# Mutating a minibinder against a putative quinol monooxygenase

On one face of a putative quinol monooxygenase from Pontibacter, a helical stretch runs through a loop into a strand. This is the surface our 83-residue minibinder covers: a patch of phenylalanines and isoleucines, bordered by glutamines and exposed backbone.

Target sequence: MLYIIGIIKIQSEAIETLLALFEPLVSATRLEPGCHRYEVHRTTSDPAVFIMMEEFQSEEDFQAHSQSEHFQKFASSIQPLLAEPLQIYITQQIF

Starting binder: SARSFALMQEFFELGYELAKALNAGREEAERAIRRTEAALDFVEAARRAGDPELVPPFILKAYEVLKEEFEEFKRELRRRAAQ

A model of the two together, with the target as the first chain:
Amino acid sequence: MLYIIGIIKIQSEAIETLLALFEPLVSATRLEPGCHRYEVHRTTSDPAVFIMMEEFQSEEDFQAHSQSEHFQKFASSIQPLLAEPLQIYITQQIF
Amino acid sequence: SARSFALMQEFFELGYELAKALNAGREEAERAIRRTEAALDFVEAARRAGDPELVPPFILKAYEVLKEEFEEFKRELRRRAAQ
């Protein structure tokens, strides 16, 4: 199991656009056979900060997700809307 | 692999830097161009060398996307310079 944390800091004026872009991304990703969890969380302290909480069966499954049309379209669409660079952390459970 | 995931993160950072550099001064644009060219050249050299850890399919996809973003960035800079 590969655990992914993504951090998206969006420009305040682009929040509604980002929310709309999440829907097709999440829908298509959850249909991927290797996707066990794919969630978007909004921080309570800053409405422009979103946390992706993802679980994939294997590294190969995450690689397949990363080259998918639905992910690439999302990633490319949000680049001009970001307040800071997109951050992705590949993690393993230790407790 | 950790190497390929680090490269993917660098491509996301470069896409962001290109998007921001369109509204910055000439020095920022030139710096973004240099960084992006270096990253693209690195992947092309890794492809020629056949390095399987640096050129798995998802990296080649991200490389194609960054390359398209870079061409659009250069086209937009030329358009603005003609105004």

The binder's first helix lies along the patch and the loop, while its third meets the target's helical stretch. Each round mutates the parent, meaning the best design so far. All structures and binding changes here are computed predictions, not measurements.

Round 1. Problem: What do S1V and F58P do to the starting binder? Solution: They are predicted to weaken binding greatly. In the parent, the backbone of Ser1 hydrogen-bonds to target Glu59, and Phe58 in the third helix rests against target Gln63, Ser66 and Gln67. Proline offers much less surface and constrains the backbone, which may explain why the variant has no reliable placement.

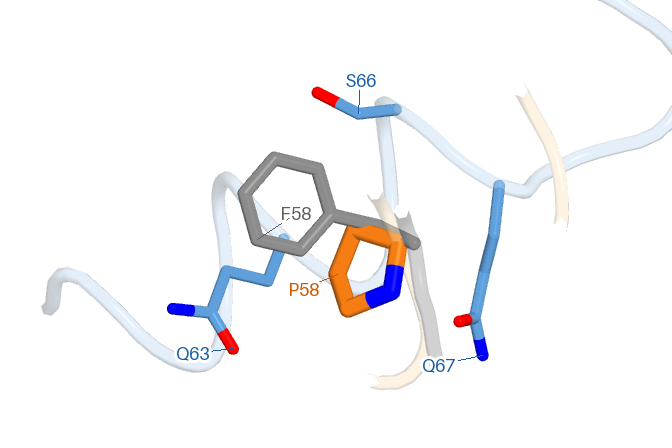
F58P on the parent's pose near target Gln63, Ser66 and Gln67, with the old side chain gray, the new one orange and target residues blue. Only one of the repeated predictions is pictured each time, with dashes for its possible hydrogen bonds; the discussion ignores those that don't recur across predictions.

Round 2. Problem: How does the binder fare with Q9R and R47K? Solution: It ranks far worse, and its position becomes uncertain. Gln9, in the first helix, hydrogen-bonds to the backbone of target Leu86 and Ile88, a geometry that the longer arginine may not reproduce. Binder Arg47, in the second helix, has no lasting target contact and is the less likely cause.

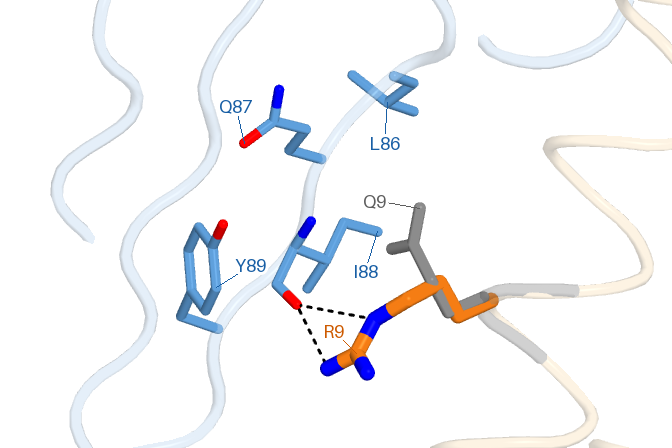
Q9R beside target Leu86, Gln87, Ile88 and Tyr89.

Round 3. Problem: What happens when G15A accompanies F58P? Solution: Predicted binding is sharply reduced, with no dependable pose. Binder Gly15 only grazes target Gln79. Alanine usually suits a helix better than glycine, but any such benefit could be outweighed by again removing the Phe58 ring.

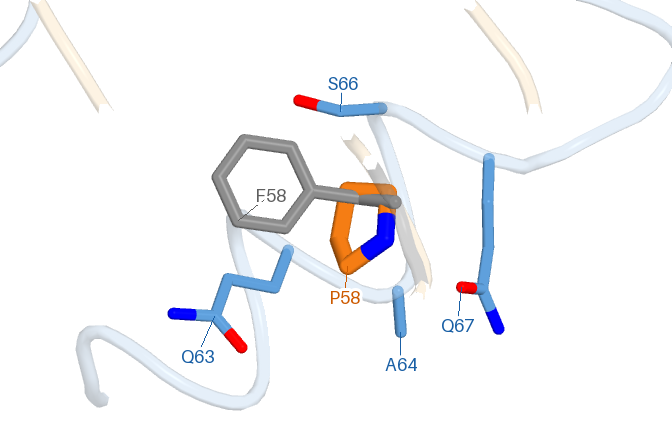
F58P overlaid on the parent's pose, with target Gln63, Ala64, Ser66 and Gln67.

Round 4. Problem: What is the effect of Q9A with F58M? Solution: The pair is expected to reduce affinity greatly. Alanine cannot make the side-chain hydrogen bonds of Gln9, and methionine, though hydrophobic, lacks the flat face that Phe58 presents to the target's glutamines. Either loss could account for the poorly defined complex.

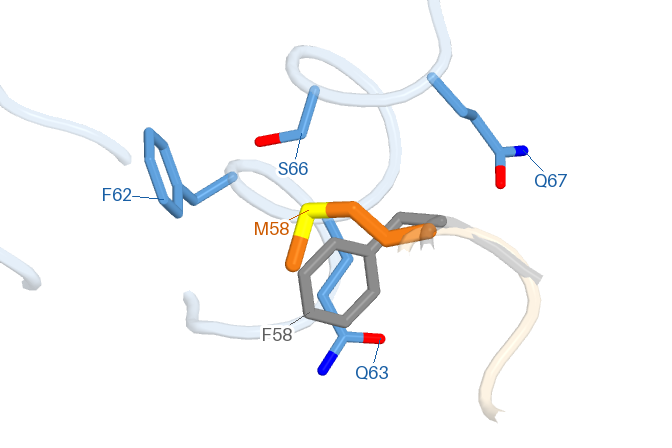
F58M on the parent's pose, near target Phe62, Gln63, Ser66 and Gln67.

Round 5. Problem: Where do F5L and E69K leave the design? Solution: It ranks far worse and finds no clear pose. Phe5, early in the first helix, nestles against target Glu59, Phe62 and Ile90, a space leucine may fill less well. Binder Glu69 just brushes target Ser76 and Gln79, though reversing its charge could also matter.

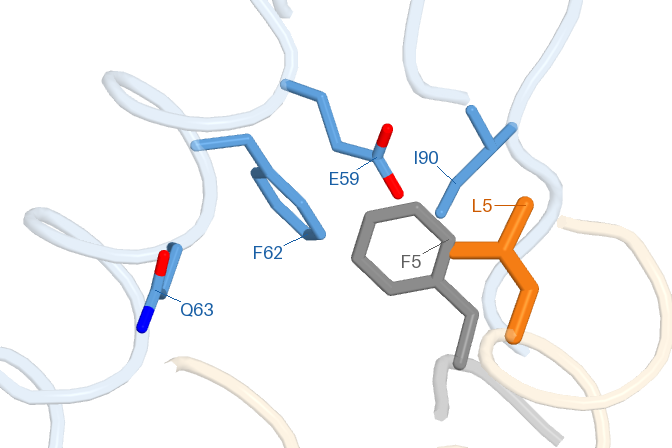
F5L among target Glu59, Phe62, Gln63 and Ile90.

Round 6. Problem: What comes of combining Y16W, P56F, P57N and F58Y? Solution: They are predicted to diminish binding severely. The parent's Tyr16 lies along target residues Leu82 to Pro85 and hydrogen-bonds to the Ala83 backbone, a fit that bulkier tryptophan may spoil. The other mutations remodel the start of the third helix, including two prolines that skim target Gln63 and Gln67. With no trustworthy pose, none can be singled out.

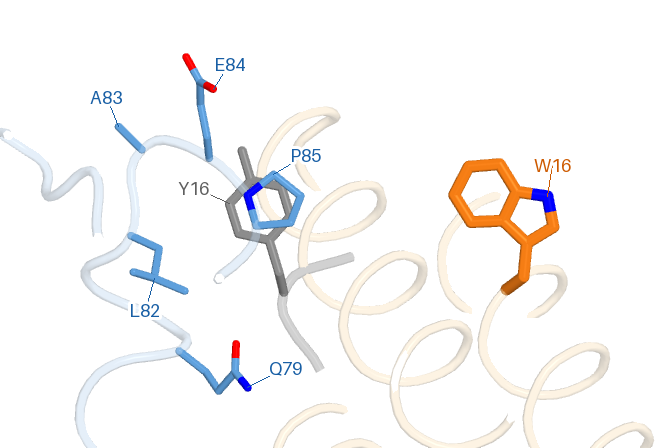
Y16W on the parent's pose, with target Gln79 and Leu82 through Pro85.

Round 7. Problem: How do F12Y and Y16H compare with the parent? Solution: The variant ranks worse, and its placement is uncertain. Binder Phe12 sits against target Phe71, Leu86 and Ile88, nonpolar surroundings where an added hydroxyl may lack a partner. Histidine is shorter than Tyr16 and may not reach the target's Ala83 backbone.

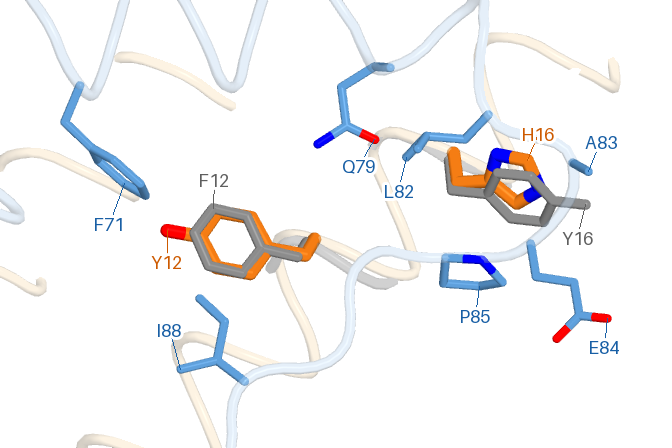
F12Y and Y16H with target Phe71, Gln79, Leu82 through Pro85, and Ile88.

Round 8. Problem: What follows from F12V and E69R? Solution: Predicted binding falls steeply, and no convincing complex emerges. Valine is small and a poor helix former, so it probably cannot cover the hydrophobic patch as Phe12 does. The charge reversal at binder position 69 may contribute too.

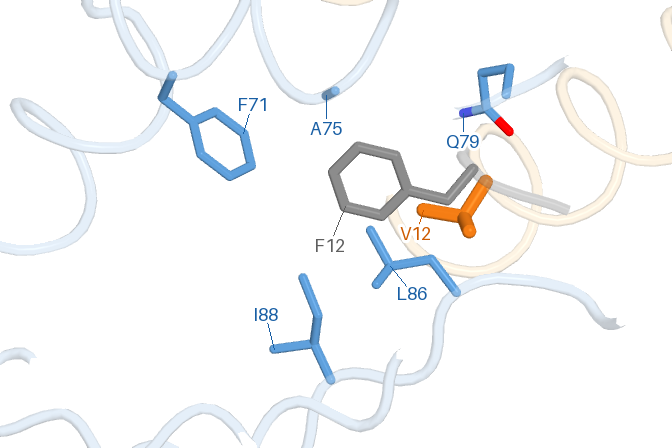
F12V on the parent's pose, facing target Phe71, Ala75, Gln79, Leu86 and Ile88.

Round 9. Problem: What do F5Y and A62S change? Solution: They are predicted to strengthen binding, and this variant becomes the parent. Tyr5 keeps the ring's contacts with target Glu59, Phe62 and Ile90 and adds hydrogen bonds to Glu59 and Gln63. Ser62 comes into light contact with target Gln72, while binder Ser1 loses its bond to Glu59. Tyrosine plausibly suits this border between nonpolar and polar surface, though serine may share the credit.

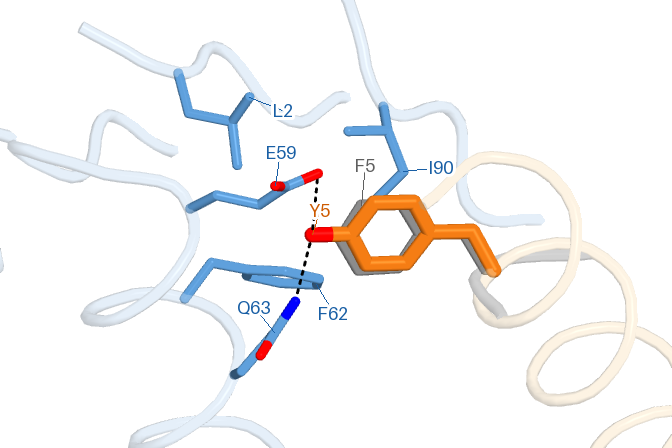
F5Y with target Leu2, Glu59, Phe62, Gln63 and Ile90.

Round 10. Problem: How does the new parent respond to Y5L and F12Y? Solution: Its expected affinity is greatly reduced, with no settled pose. Leucine gives up both the ring and the hydrogen bonds of Tyr5, while Tyr12 brings a polar group toward target Phe71 and Ile88. Both residues appear in earlier losing variants, but never as single mutations.

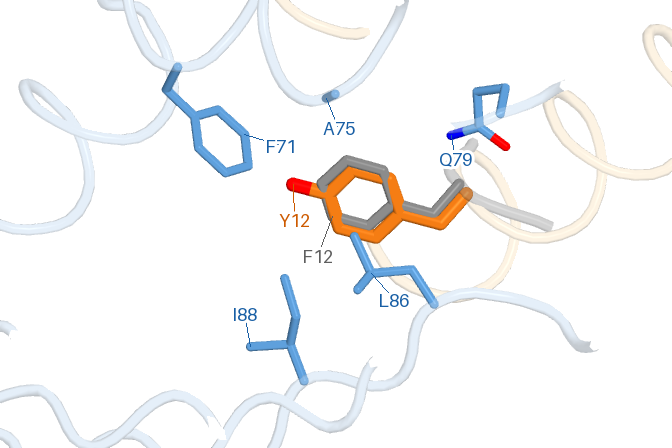
F12Y near target Phe71, Ala75, Gln79, Leu86 and Ile88.

Round 11. Problem: What happens with Y5E and L18M? Solution: The design ranks far worse. Glu5 leaves target Glu59, Phe62 and Gln63, instead touching Tyr89 and hydrogen-bonding to the Ile90 backbone. Losing the ring and being repelled by Glu59 could both drive that shift. Binder Glu69 also loses a hydrogen bond to target Ser76, while position 18 stays off the interface.

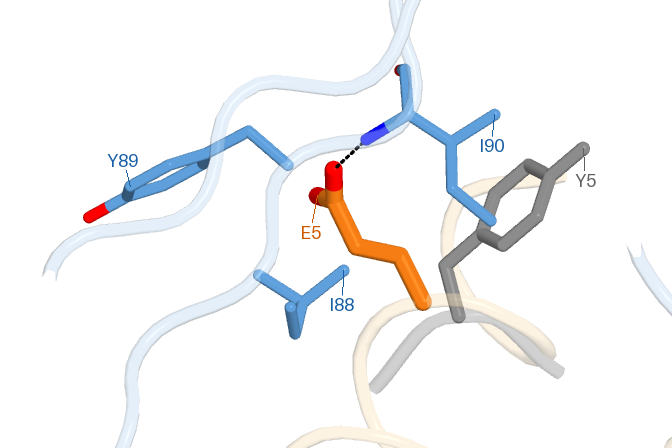
Y5E with target Ile88, Tyr89 and Ile90, the parent overlaid on the variant's pose.

Round 12. Problem: What is the result of F11L and E13R? Solution: Predicted binding is improved, and both are carried forward. Arg13 leans on target Pro85, which Glu13 hardly reaches, perhaps because arginine is longer. Position 11 makes no regular contact either way. Nearby, binder Phe12 trades target Leu86 for Ala75, Gln9 loses its bond to Leu86, and Phe58 gains contact with target Ser66, so the benefit may involve a small resettling of the binder.

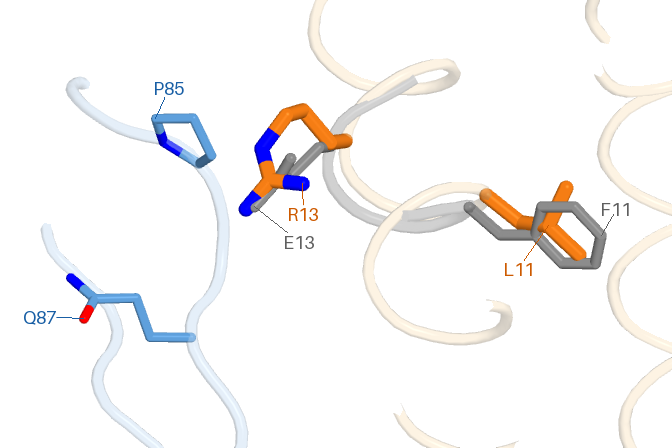
E13R and F11L, with target Pro85 and Gln87.

Round 13. Problem: How do F58V and V65T affect the design? Solution: They are predicted to weaken binding greatly. Val58 still meets target Ser66 and Gln67 but no longer Gln63, and Thr65 hydrogen-bonds to target Gln72 where valine rests in the parent. The first helix's contacts shift too: Tyr5 exchanges its bonds to the Glu59 and Gln63 side chains for one to the Glu59 backbone, and Phe12 leaves target Ile88 for Gln72. The new contacts apparently cannot repay those lost.

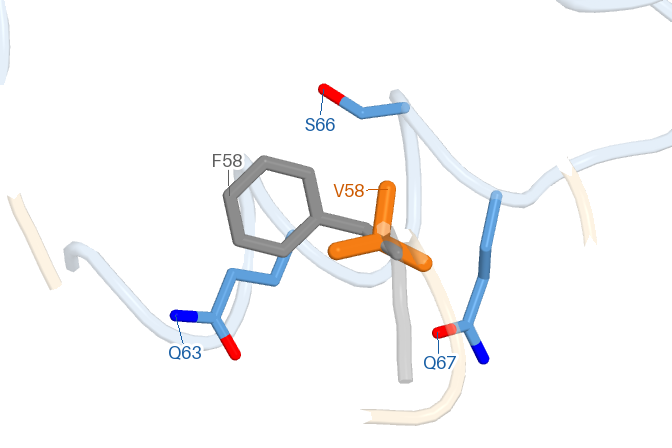
F58V beside target Gln63, Ser66 and Gln67.

Round 14. Problem: Where does a variant with Y5H and K20R rank? Solution: Far worse than the parent, with no reliable placement. Histidine may be too small to combine the packing and hydrogen bonding of Tyr5. Binder Lys20 donates a hydrogen bond to the backbone of target Leu82, and arginine keeps its charge but has a broader tip that might fit differently.

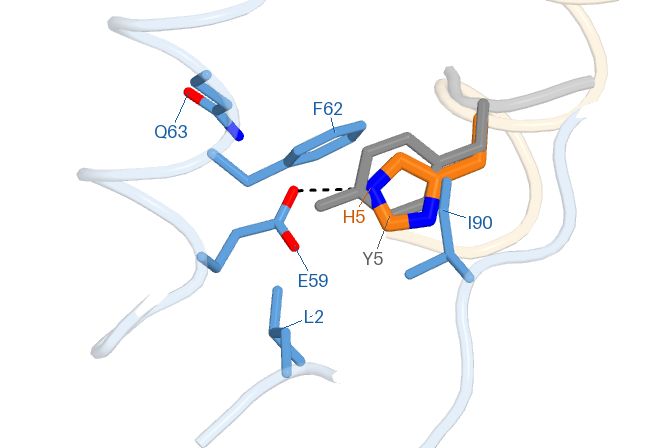
Y5H among target Leu2, Glu59, Phe62, Gln63 and Ile90.

Round 15. Problem: What do L18M and P52T do? Solution: They are expected to enhance affinity, and both join the parent. Neither position 18 in the first helix nor 52 in a loop steadily touches the target, before or after, so contacts do not explain the gain. The result does suggest that Y5E is the main liability in round 11.

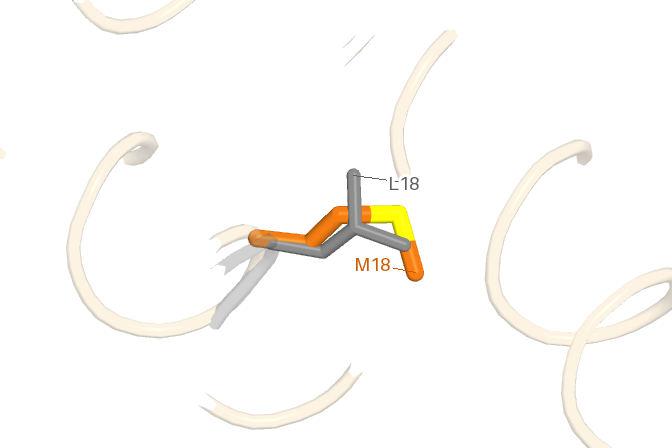
L18M, with no target residue close enough to draw.

Round 16. Problem: What comes of A19S, A45R, Y63K and E72D? Solution: Together they are predicted to boost binding, and all are kept. Binder Ala19 rests against target Gln79 and Pro80. Serine, still small, retains the Pro80 contact and hydrogen-bonds to the Gln79 backbone, though Tyr5 loses its bond to target Gln63. The new bond is a plausible cause, but the other three mutations, which lack stable target contacts, could act through the fold or overall charge.

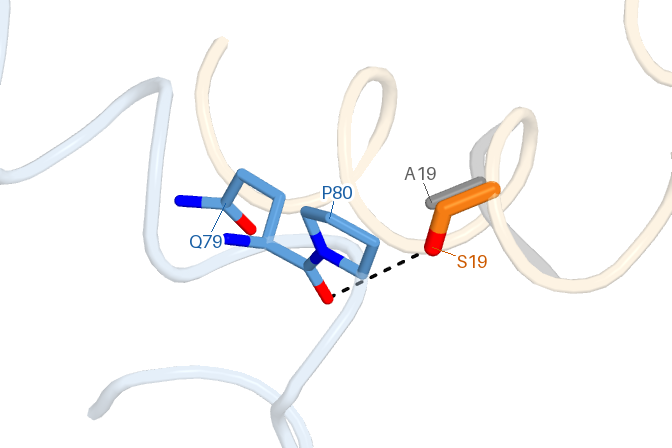
A19S next to target Gln79 and Pro80.

Round 17. Problem: How does the binder fare with F12Q and Y16Q? Solution: Predicted binding is greatly reduced, and the pose becomes uncertain. In the parent, Phe12 covers target Phe71, Ala75 and Ile88, while Tyr16 lies against Leu82, Glu84 and Pro85. Flexible, polar glutamines probably cannot replace those broad ring surfaces.

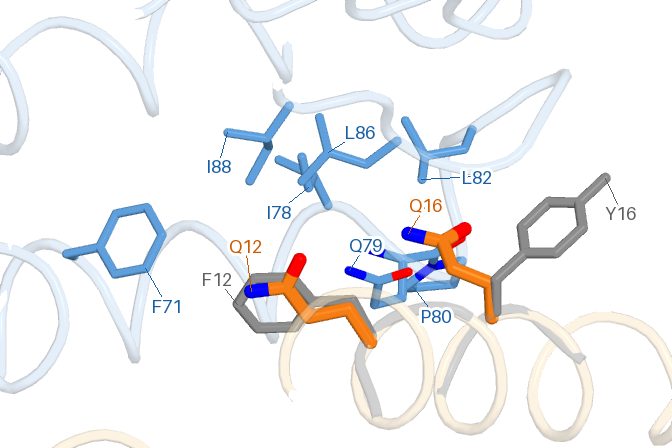
F12Q and Y16Q on the parent's pose, with target residues including Phe71, Gln79, Leu82 and Ile88.

The best design is the one from round 16, which ranks far better than the start and has a confidently predicted interface. It carries F5Y, F11L, E13R, L18M, A19S, A45R, P52T, A62S, Y63K and E72D.

Final binder: SARSYALMQELFRLGYEMSKALNAGREEAERAIRRTEAALDFVERARRAGDTELVPPFILKSKEVLKEEFEDFKRELRRRAAQ

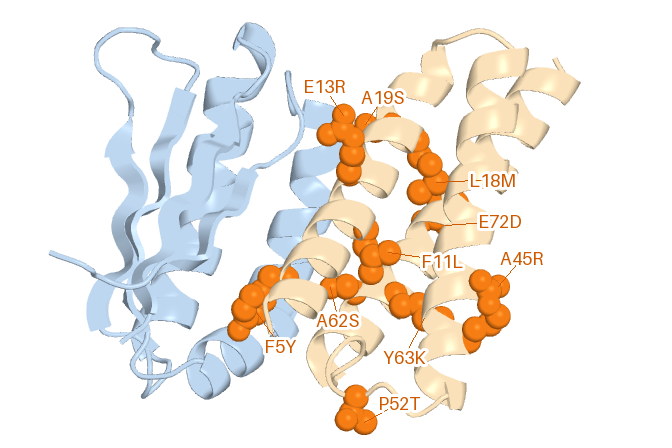
The final complex, with the target pale blue, the binder pale orange and side chains that differ from the start as orange spheres.

So what does this target want? The predictions favor a row of aromatic residues on the binder's first helix: Tyr5 between target Phe62 and Glu59, Phe12 on the hydrophobic patch at Phe71 and Ile88, and Tyr16 along the loop. Around them, they favor hydrogen-bonding side chains that reach exposed target backbone, with Gln9 at Ile88, Ser19 at Gln79 and Lys20 at Leu82, plus a long Arg13 against target Pro85.

On the third helix, the favored design keeps Phe58 across target Gln63, Ser66 and Gln67. Binder Lys61 forms a salt bridge with target Glu69, Ser62 and Val65 meet target Gln72, and the binder's own Glu69 hydrogen-bonds to target Ser76.

Because mutations always come in groups here, each preference is an inference. With that caution, the predictions argue against shrinking the interface rings, putting an acid at position 5, making position 12 polar or replacing Gln9. They favor keeping the aromatic contacts and adding hydroxyl groups at the rim, where the target offers a partner.